# Substitutions in a nanobody against an M15 family peptidase

The target is an M15 family peptidase from Enterobacteriaceae.

Target sequence: MSSYSYNHPLFGYVTYETAHTPAIFGDDITFTSGFNTDELSMIHIPQLAGITNFVSTIYFHNKAHNQLLSAFMEIENEGLLHHITNFNSVFNMRLRRPTNGKFSTLPSNHSFGIAIDINQGDGQNGISSAPLAPIFLKYGFGWGNSFTSPDPMHYEVNQFL

Starting nanobody, numbered sequentially along the chain: QVQLQESGGGLVQAGGSLRLSCAASGRTFSILAMAWFRQTPGKEREFVAAIDAGSGETLYADSVKGRLTISRGNAKNTVSLQMNVLKPDDTAVYYCAAKAIRLPRSVYYWGQGTQVTVSS

In silico complex, binder last:
């Protein structure tokens, strides 16, 4: 077991452990302080039902349920649902992936139930989700396309509304 | 819970190919990643390949890079392992695994395994 800590913009000082299990999934984490998985619960996103063969019920942070649902309602009302072609697993308690062969000790924001991935299979790392980005930004999400290492499929909560 | 069913194992000559498949059922909405492991008698299970359910990214053990390919299957919640240029050293029981959320932790589910035997 290795123990780590860092300051998260939304949650403050967080501590966690990793067992460094086999390299495949060896980046699993367990929170030890500053964040509790009781802050997560299942949310149903009606707009995702029938779009693709993917799950419309996910674990997401309790404080962000309403802003997530509001974003999807507005996407539907603006006639933009057709831009969603894939919506896969969003919650994952893990470290961030290696960059340039260097391992991270920081948790992925998927670990806090505040991140989603849209259109991962579009052949351009989810850039086809771009028409949705203004709506997600309106509802307090950040778009991964703006990261130093761009991740256009990725959206995450920047501010609880 | 999640249940996993492997198929496609068998006997093959060295240099040959096999395609393994794994279908998940049950609480499949909780699956974050799927993987293949293998085991020979008297050894611990060895990682072979994995695919992240969210991003679709793949990861391979060094020993199988360029020969084995993990991909999503045609059916929902299915993964495949295409095994090419097989060697006698690839002989093992191949296990499908799924990493899933069962709060407050991630848990792993395992299939029953399928035998792959590579004859010289």
């Amino acid at each position: 077991m290795s123990s780590y800590s860092y300051n998260h913009p939304l949650f403050g000082y967080v501590t966690y452990e990793t067992a460094h299990t086999p390299a495949i999934f060896g980046d699993d984490i367990t929170f030890t302080s500053g964040f509790n998985t009781d802050e997560l619960s299942m949310i149903h996103i009606p707009q995702l039902a029938g779009i693709t063969n993917f799950v419309s019920t996910i674990y997401f942070h309790n404080k962000a349920h309403n802003q997530l649902l509001s974003a999807f309602m507005e996407i539907e009302n603006e006639g933009l649902l057709h831009h969603i072609t894939n919506f896969n697993s969003v919650f994952n308690m893990r470290l961030r992936r290696p960059t340039n062969g260097k391992f991270s000790t920081l948790p992925s924001n998927h670990s806090f139930g505040i991140a989603i991935d849209i259109n991962q299979g579009d052949g351009q790392n989810g850039i086809s989700s771009a028409p949705l980005a203004p709506i997600f930004l309106k509802y307090g999400f950040g778009w991964g396309n703006s990261f130093t290492s761009p991740d256009p499929m990725h959206y995450e909560v920047n501010q609880f509304l | 819970q999640v249940q996993l069913q492997e198929s496609g194992g068998g006997l093959v000559q060295a240099g040959g190919s096999l395609r393994l498949s794994c279908a998940a059922s049950g609480r499949t909405f909780s699956i974050l990643a799927m993987a293949w492991f293998r085991q020979t008698p008297g050894k611990e299970r060895e990682f072979v390949a994995a695919i992240d359910a969210g991003s679709g990214e793949t990861l391979y053990a060094d020993s199988v890079k360029g020969r084995l390919t993990i991909s999503r299957g045609n059916a929902k919640n299915t993964v495949s392992l295409q095994m090419n240029v097989l060697k006698p050293d690839d002989t093992a029981v191949y296990y499908c695994a799924a990493k899933a959320i069962r709060l407050p932790r991630s848990v792993y589910y395992w299939g029953q395994g399928t035998q792959v035997t590579v004859s010289s």

All structures and outcomes here are computed predictions of the interface, and none has been checked by experiment.

## Mutant 1: Y108→S

Y108, in the binder's CDR3, rests against target F25 and D28, hydrogen bonding to the backbone of the first and to D28 as well. With serine here, the nanobody is expected to be a weaker binder, so the starting sequence remains the working design. The mutant has no reliably predicted placement on the target. Serine keeps a hydroxyl but is probably too short to deliver it to the same partners.

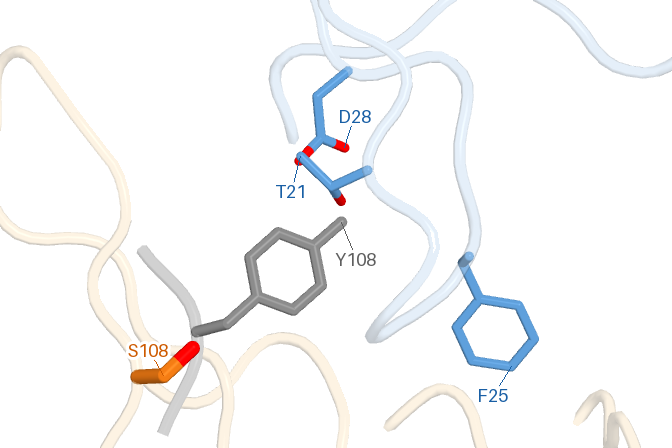
Y108→S near target T21, F25 and D28, with the old side chain in gray, the new one in orange and target residues in blue. Each close-up shows one of several predicted models, with close polar atoms joined by dashes; the discussion ignores those that don't recur across predictions.

## Mutant 2: S106→T

S106, also in CDR3, only grazes target D28 and M93. The threonine mutant ranks higher and becomes the working design. T106 sits against D28, where its extra methyl group may fill a small gap. CDR2 contacts change too: binder D52 loses a salt bridge to target R97, and E57 replaces S55 as the hydrogen-bond partner of target Q120. The gain may therefore not be purely local.

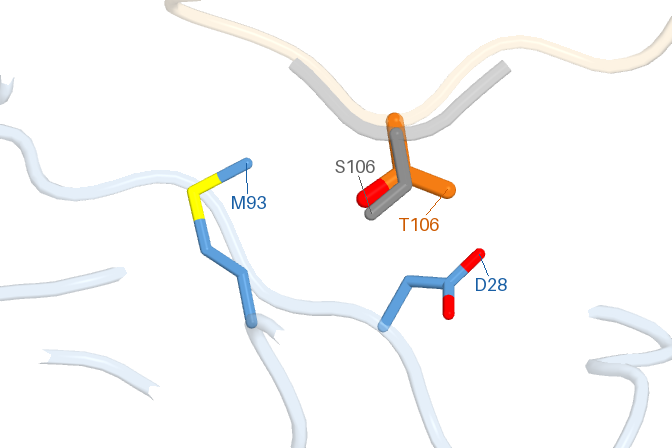
S106→T beside target D28 and M93.

## Mutant 3: D52→I

In the working design, CDR2 residue D52 lies against target F25. Isoleucine is predicted to bind more weakly, and aspartate stays. I52 still meets F25, but binder E57 loses contact with that ring. Although a hydrocarbon side chain might seem suited to phenylalanine, polar target residues N88 and Q120 are close by and may favor a polar neighbor.

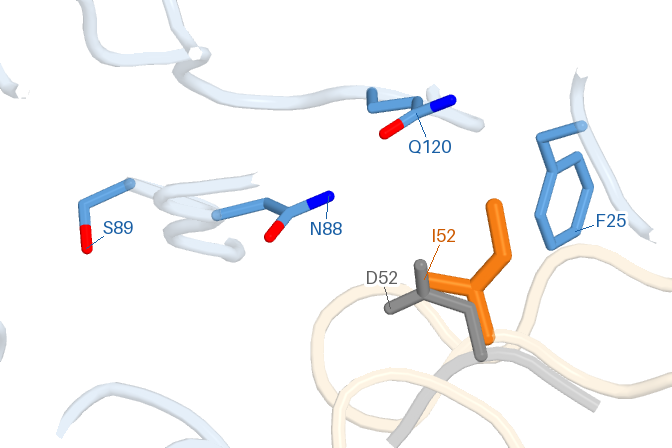
D52→I among target F25, N88, S89 and Q120.

## Mutant 4: K99→L

K99 in CDR3 forms a salt bridge with target D28, hydrogen bonds to N92 and the backbone of I24, and leans on I24. The leucine mutant ranks far lower and is dropped. Its position on the target cannot be modelled with confidence. Leucine has neither a charge nor a side-chain hydrogen-bond donor, so it likely leaves this cluster of oxygen atoms without a partner.

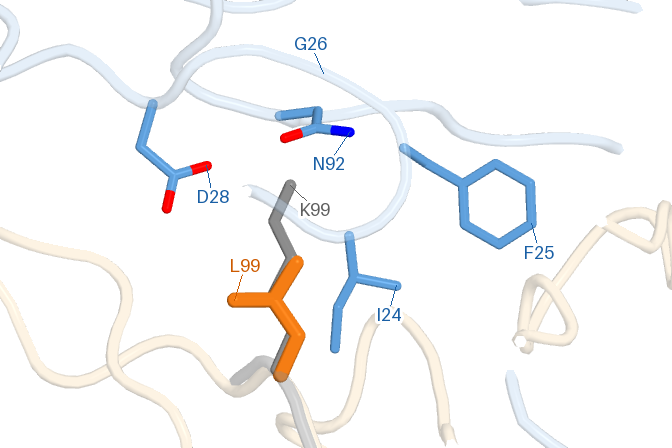
K99→L, overlaid on the earlier design's pose, with target I24, F25, G26, D28 and N92.

## Mutant 5: L32→I

L32 in CDR1 makes only glancing contact with target F91 and N92. Its isomer isoleucine is predicted to bind more tightly, and the substitution joins T106 in the working design. I32 settles against N92, while binder S55 gains a backbone hydrogen bond to target N86. Branching closer to the backbone may put the same bulk where the target can reach it.

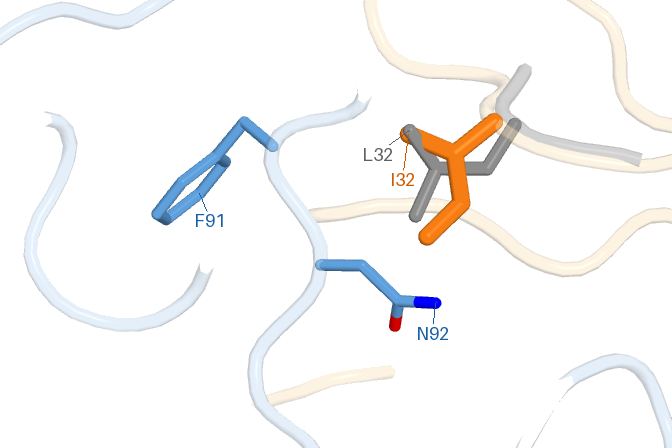
L32→I next to target F91 and N92.

## Mutant 6: S55→N and L103→N

S55 in CDR2 touches target N88 and Q120 and has the backbone hydrogen bond to N86. L103 in CDR3 nestles among target T37, L40, Y59, F91 and M93. The double mutant is expected to be a much weaker binder, and neither substitution is kept. No dependable binding arrangement emerges. A polar amide in the largely hydrophobic site around L103 is a plausible cause, but the two effects cannot be separated.

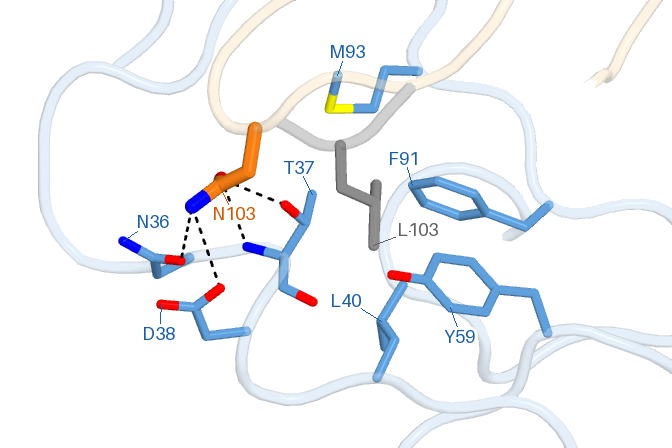
L103→N with target T37, L40, Y59, F91 and M93.

## Mutant 7: Y108→L

Y108 now lies against target I24 and D28 and hydrogen bonds to D28. Leucine ranks lower, leaving the working design as it is. L108 just brushes I24 and makes no contact with D28. The hydrogen bonds from binder K99 to target N92 and from binder S55 to target N86 also disappear. Hydrophobic bulk alone seems unable to replace tyrosine's reach and polar tip.

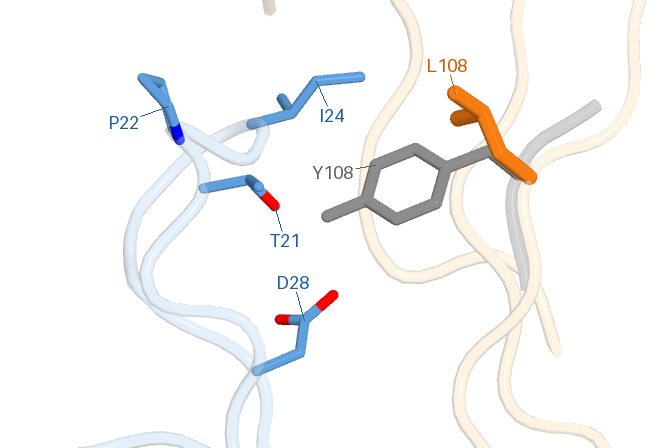
Y108→L near target T21, P22, I24 and D28.

## Mutant 8: S55→G

This substitution removes the side chain of S55, the CDR2 residue that contacts target N88 and Q120 and bonds to N86 through its backbone. The result is expected to be a stronger binder, and G55 is carried forward. Glycine retains only a faint contact with N86, so the contacts do not explain the gain. Its backbone freedom may let the loop turn with less strain.

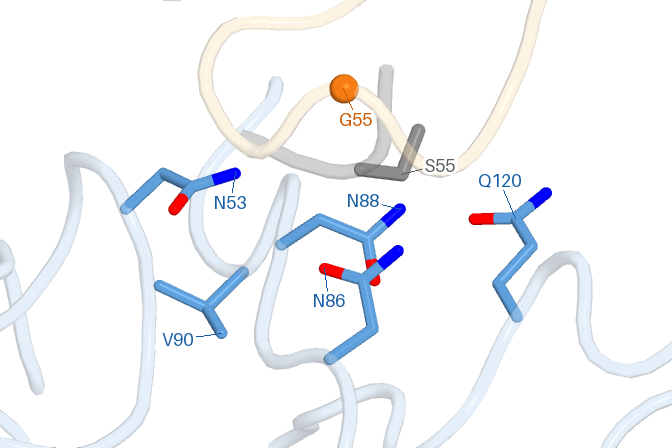
S55→G with target N53, N86, N88, V90 and Q120.

## Mutant 9: I32→Q and L103→F

Binder I32 rests on target N92, and L103 fills the site lined by target T37, L40, Y59, F91 and M93. Together the substitutions rank far lower, and both are discarded. The nanobody shifts on the target. Q32 hydrogen bonds to target S89, F103 keeps the leucine's neighbors except M93, and binder K99 loses its hold on target I24. The larger ring may displace CDR3, though the glutamine could also be responsible.

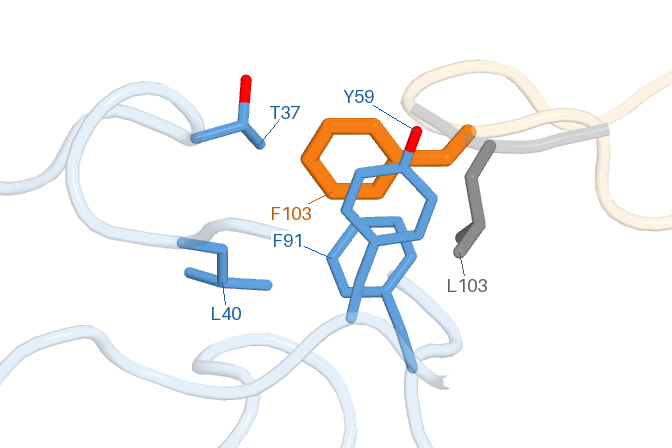
L103→F, with the old binder overlaid on the new pose, beside target T37, L40, Y59 and F91.

## Mutant 10: L59→V

The binder's L59, in CDR2, touches target F25. Shortening it to valine leaves the ranking essentially unchanged, and the working design keeps leucine. V59 reaches the same ring, which suggests that either aliphatic side chain is enough here.

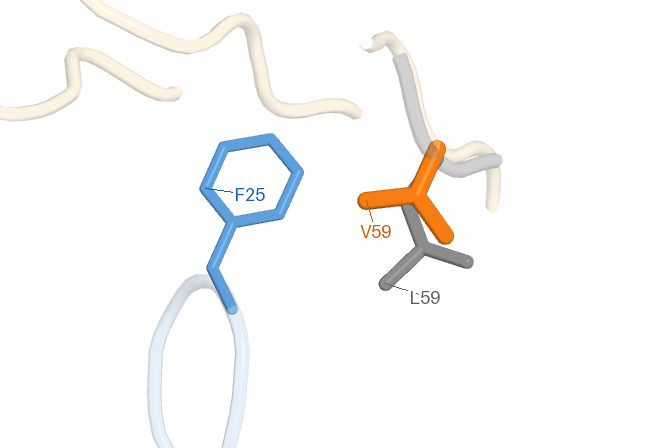
L59→V beside target F25.

## Mutant 11: Y108→M

Methionine replaces the CDR3 tyrosine that contacts target I24 and hydrogen bonds to D28. Predicted binding is weaker, so tyrosine is retained. M108 lies against I24, and binder F47 and A50 gain contact with that residue too. However, position 108 no longer engages D28, and the bond from binder K99 to target N92 is lost. The added nonpolar contact apparently does not make up for these polar ones.

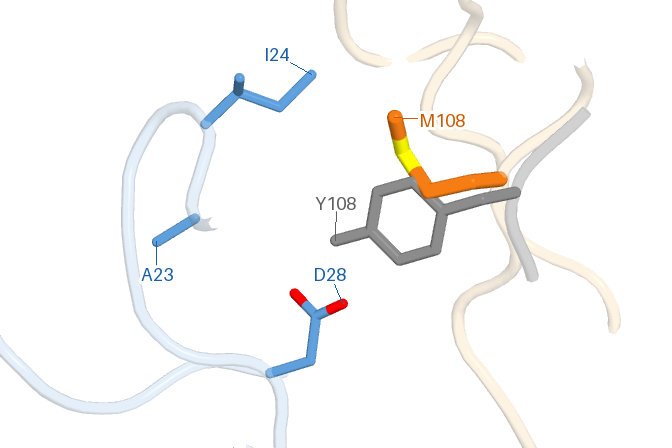
Y108→M near target A23, I24 and D28.

## Mutant 12: L103→V

This time L103, surrounded by target T37, L40, Y59, F91 and M93, is changed on its own. Valine is predicted to bind far more weakly and is not adopted. The modelling gives no trustworthy placement for the nanobody. Since valine is also hydrophobic, the loss points to length and shape: a shorter side chain branched near the backbone probably cannot span the site.

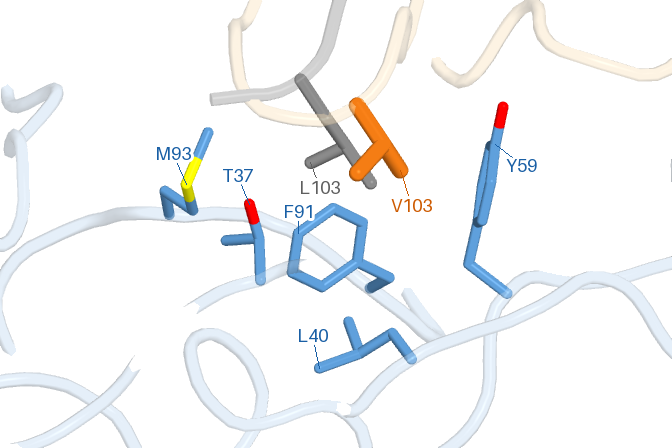
L103→V among target T37, L40, Y59, F91 and M93.

## Mutant 13: Y108→F

Phenylalanine removes only the hydroxyl from Y108, which lies along target I24 and hydrogen bonds to D28. The mutant ranks lower and is set aside. F108 still meets I24 but loses D28. As with leucine and methionine, binder K99 loses its hydrogen bond to target N92, while here binder R27 gains one to target Y59. The hydroxyl likely matters both for bonding to D28 and for steadying the network around K99.

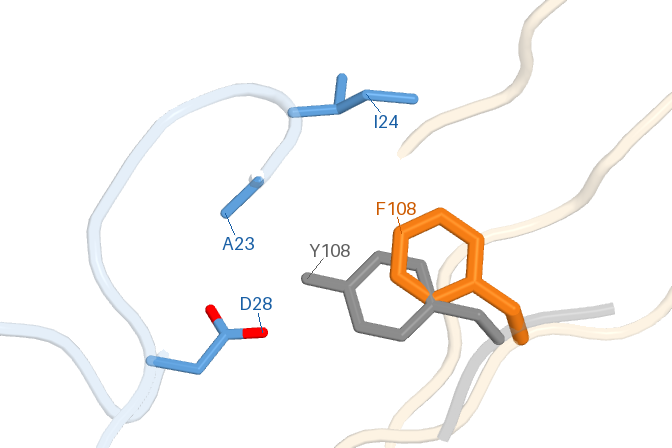
Y108→F near target A23, I24 and D28.

## Mutant 14: D52→Q

Binder D52 currently contacts target F25 and N88. With glutamine, predicted binding is about the same, and the working design is unchanged. Q52 keeps the F25 contact and hydrogen bonds to N88. The negative charge appears dispensable when the replacement is polar, although the new bond brings no clear benefit.

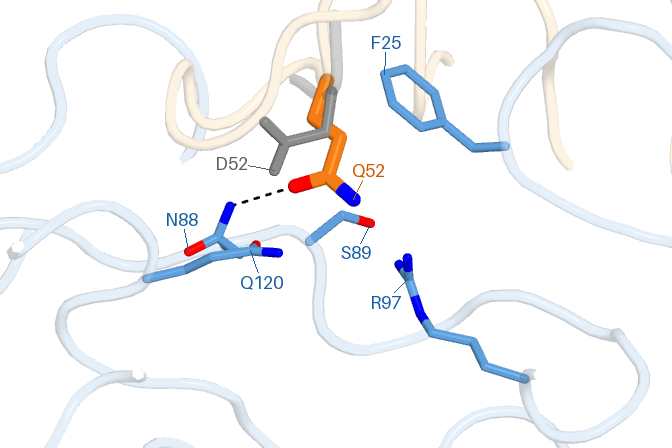
D52→Q with target F25, N88, S89, R97 and Q120.

## Mutant 15: L103→T

Threonine takes the place of the CDR3 leucine that contacts target T37, L40, Y59, F91 and M93. This mutant is expected to be a much weaker binder, so L103 stays. T103 reaches only T37, and binder T106 and Y108 lose their close fit against target D28. New contacts form around target N53 and F54 but do not appear to compensate. Like valine, threonine is probably too short, and its hydroxyl is poorly suited to these nonpolar surroundings.

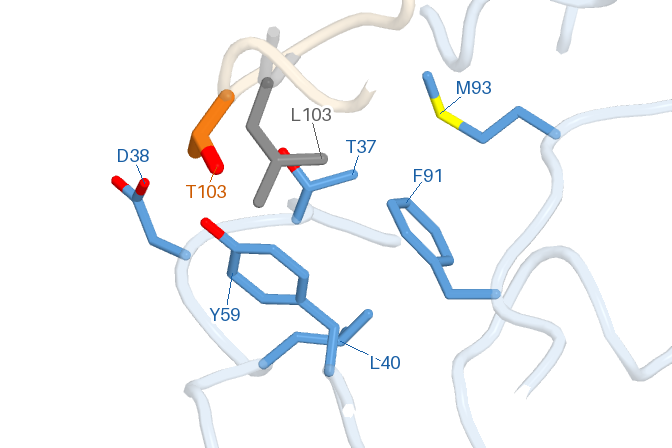
L103→T with target T37, D38, L40, Y59, F91 and M93.

## Mutant 16: I101→L

I101 in CDR3 lies against the aromatic target residues Y59 and F91. Leucine ranks lower and is not carried forward. L101 touches the same rings, so the contacts offer no explanation. Isoleucine's branching may fit them more closely or hold the loop in a better shape.

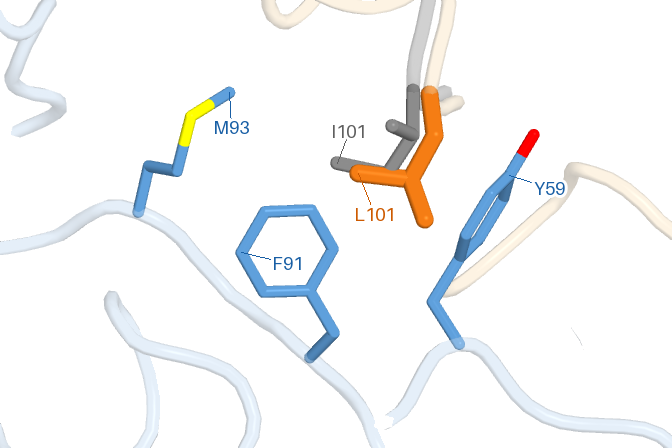
I101→L beside target Y59, F91 and M93.

## Mutant 17: F29→L and D52→N

F29 in CDR1 rests on target M42, and D52 in CDR2 contacts target F25 and N88. The pair is predicted to bind more tightly, and both substitutions enter the working design. L29 keeps the M42 contact, while N52 stays against F25 and hydrogen bonds to target Q120. A neutral amide of aspartate's length may be well placed for that bond, but neither substitution is tested alone, so the gain cannot be assigned to one.

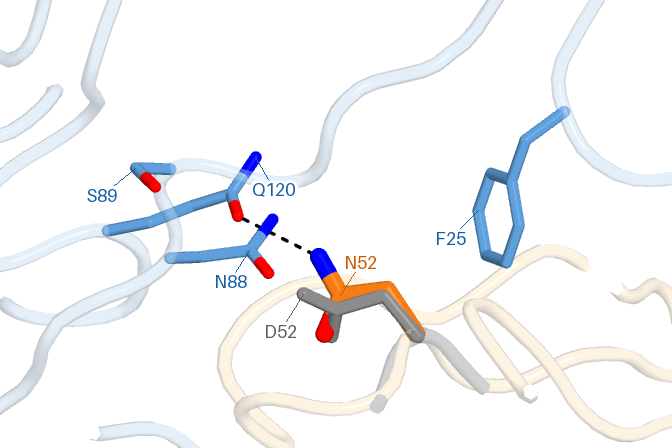
D52→N among target F25, N88, S89 and Q120.

## What the predictions favor for this target

Mutant 17 is the best design overall. It carries F29→L, L32→I, D52→N, S55→G and S106→T, ranks far higher than the starting nanobody, and has a confidently predicted interface.

Final sequence: QVQLQESGGGLVQAGGSLRLSCAASGRTLSIIAMAWFRQTPGKEREFVAAINAGGGETLYADSVKGRLTISRGNAKNTVSLQMNVLKPDDTAVYYCAAKAIRLPRTVYYWGQGTQVTVSS

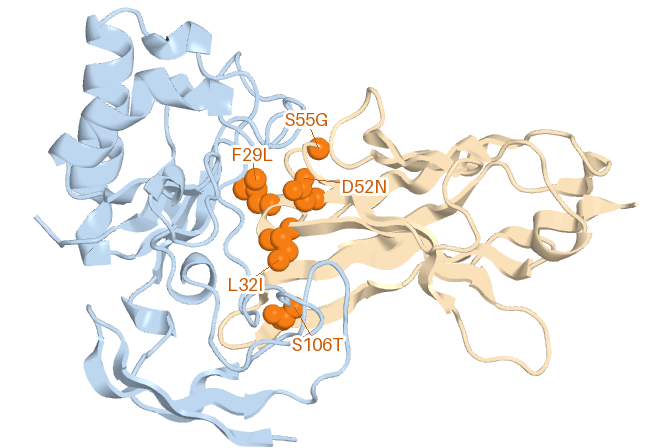
The whole final complex, with the target in pale blue, the binder in pale orange and side chains that differ from the start as orange spheres.

The predictions place most of the weight on CDR3. The largely hydrophobic site formed by target T37, L40, Y59, F91 and M93 favors leucine at binder position 103, with isoleucine at 101 against the same aromatic rings. The target loop containing I24 and D28 favors side chains that combine reach with a polar tip: K99 for the salt bridge to D28 and hydrogen bonds to I24 and N92, and Y108 for its ring and hydroxyl. T106 adds contact with D28.

Around this core, binder A35 and F37 cover target I24, and A33 and A50 meet target F25. In CDR1, isoleucine is favored at 32 against target N92, and leucine at 29 maintains contact with target M42. In CDR2, the predictions favor glycine at 55 and a polar residue at 52, while E57 pairs with target R97. Position 59 accepts leucine or valine.

The changes to avoid, by these predictions, are shortening L103, removing the charged tip of K99, replacing Y108 with a residue that cannot bond to target D28, and putting leucine at 101 or isoleucine at 52. Asparagine and phenylalanine at 103 also look unfavorable, though each is seen only alongside another substitution.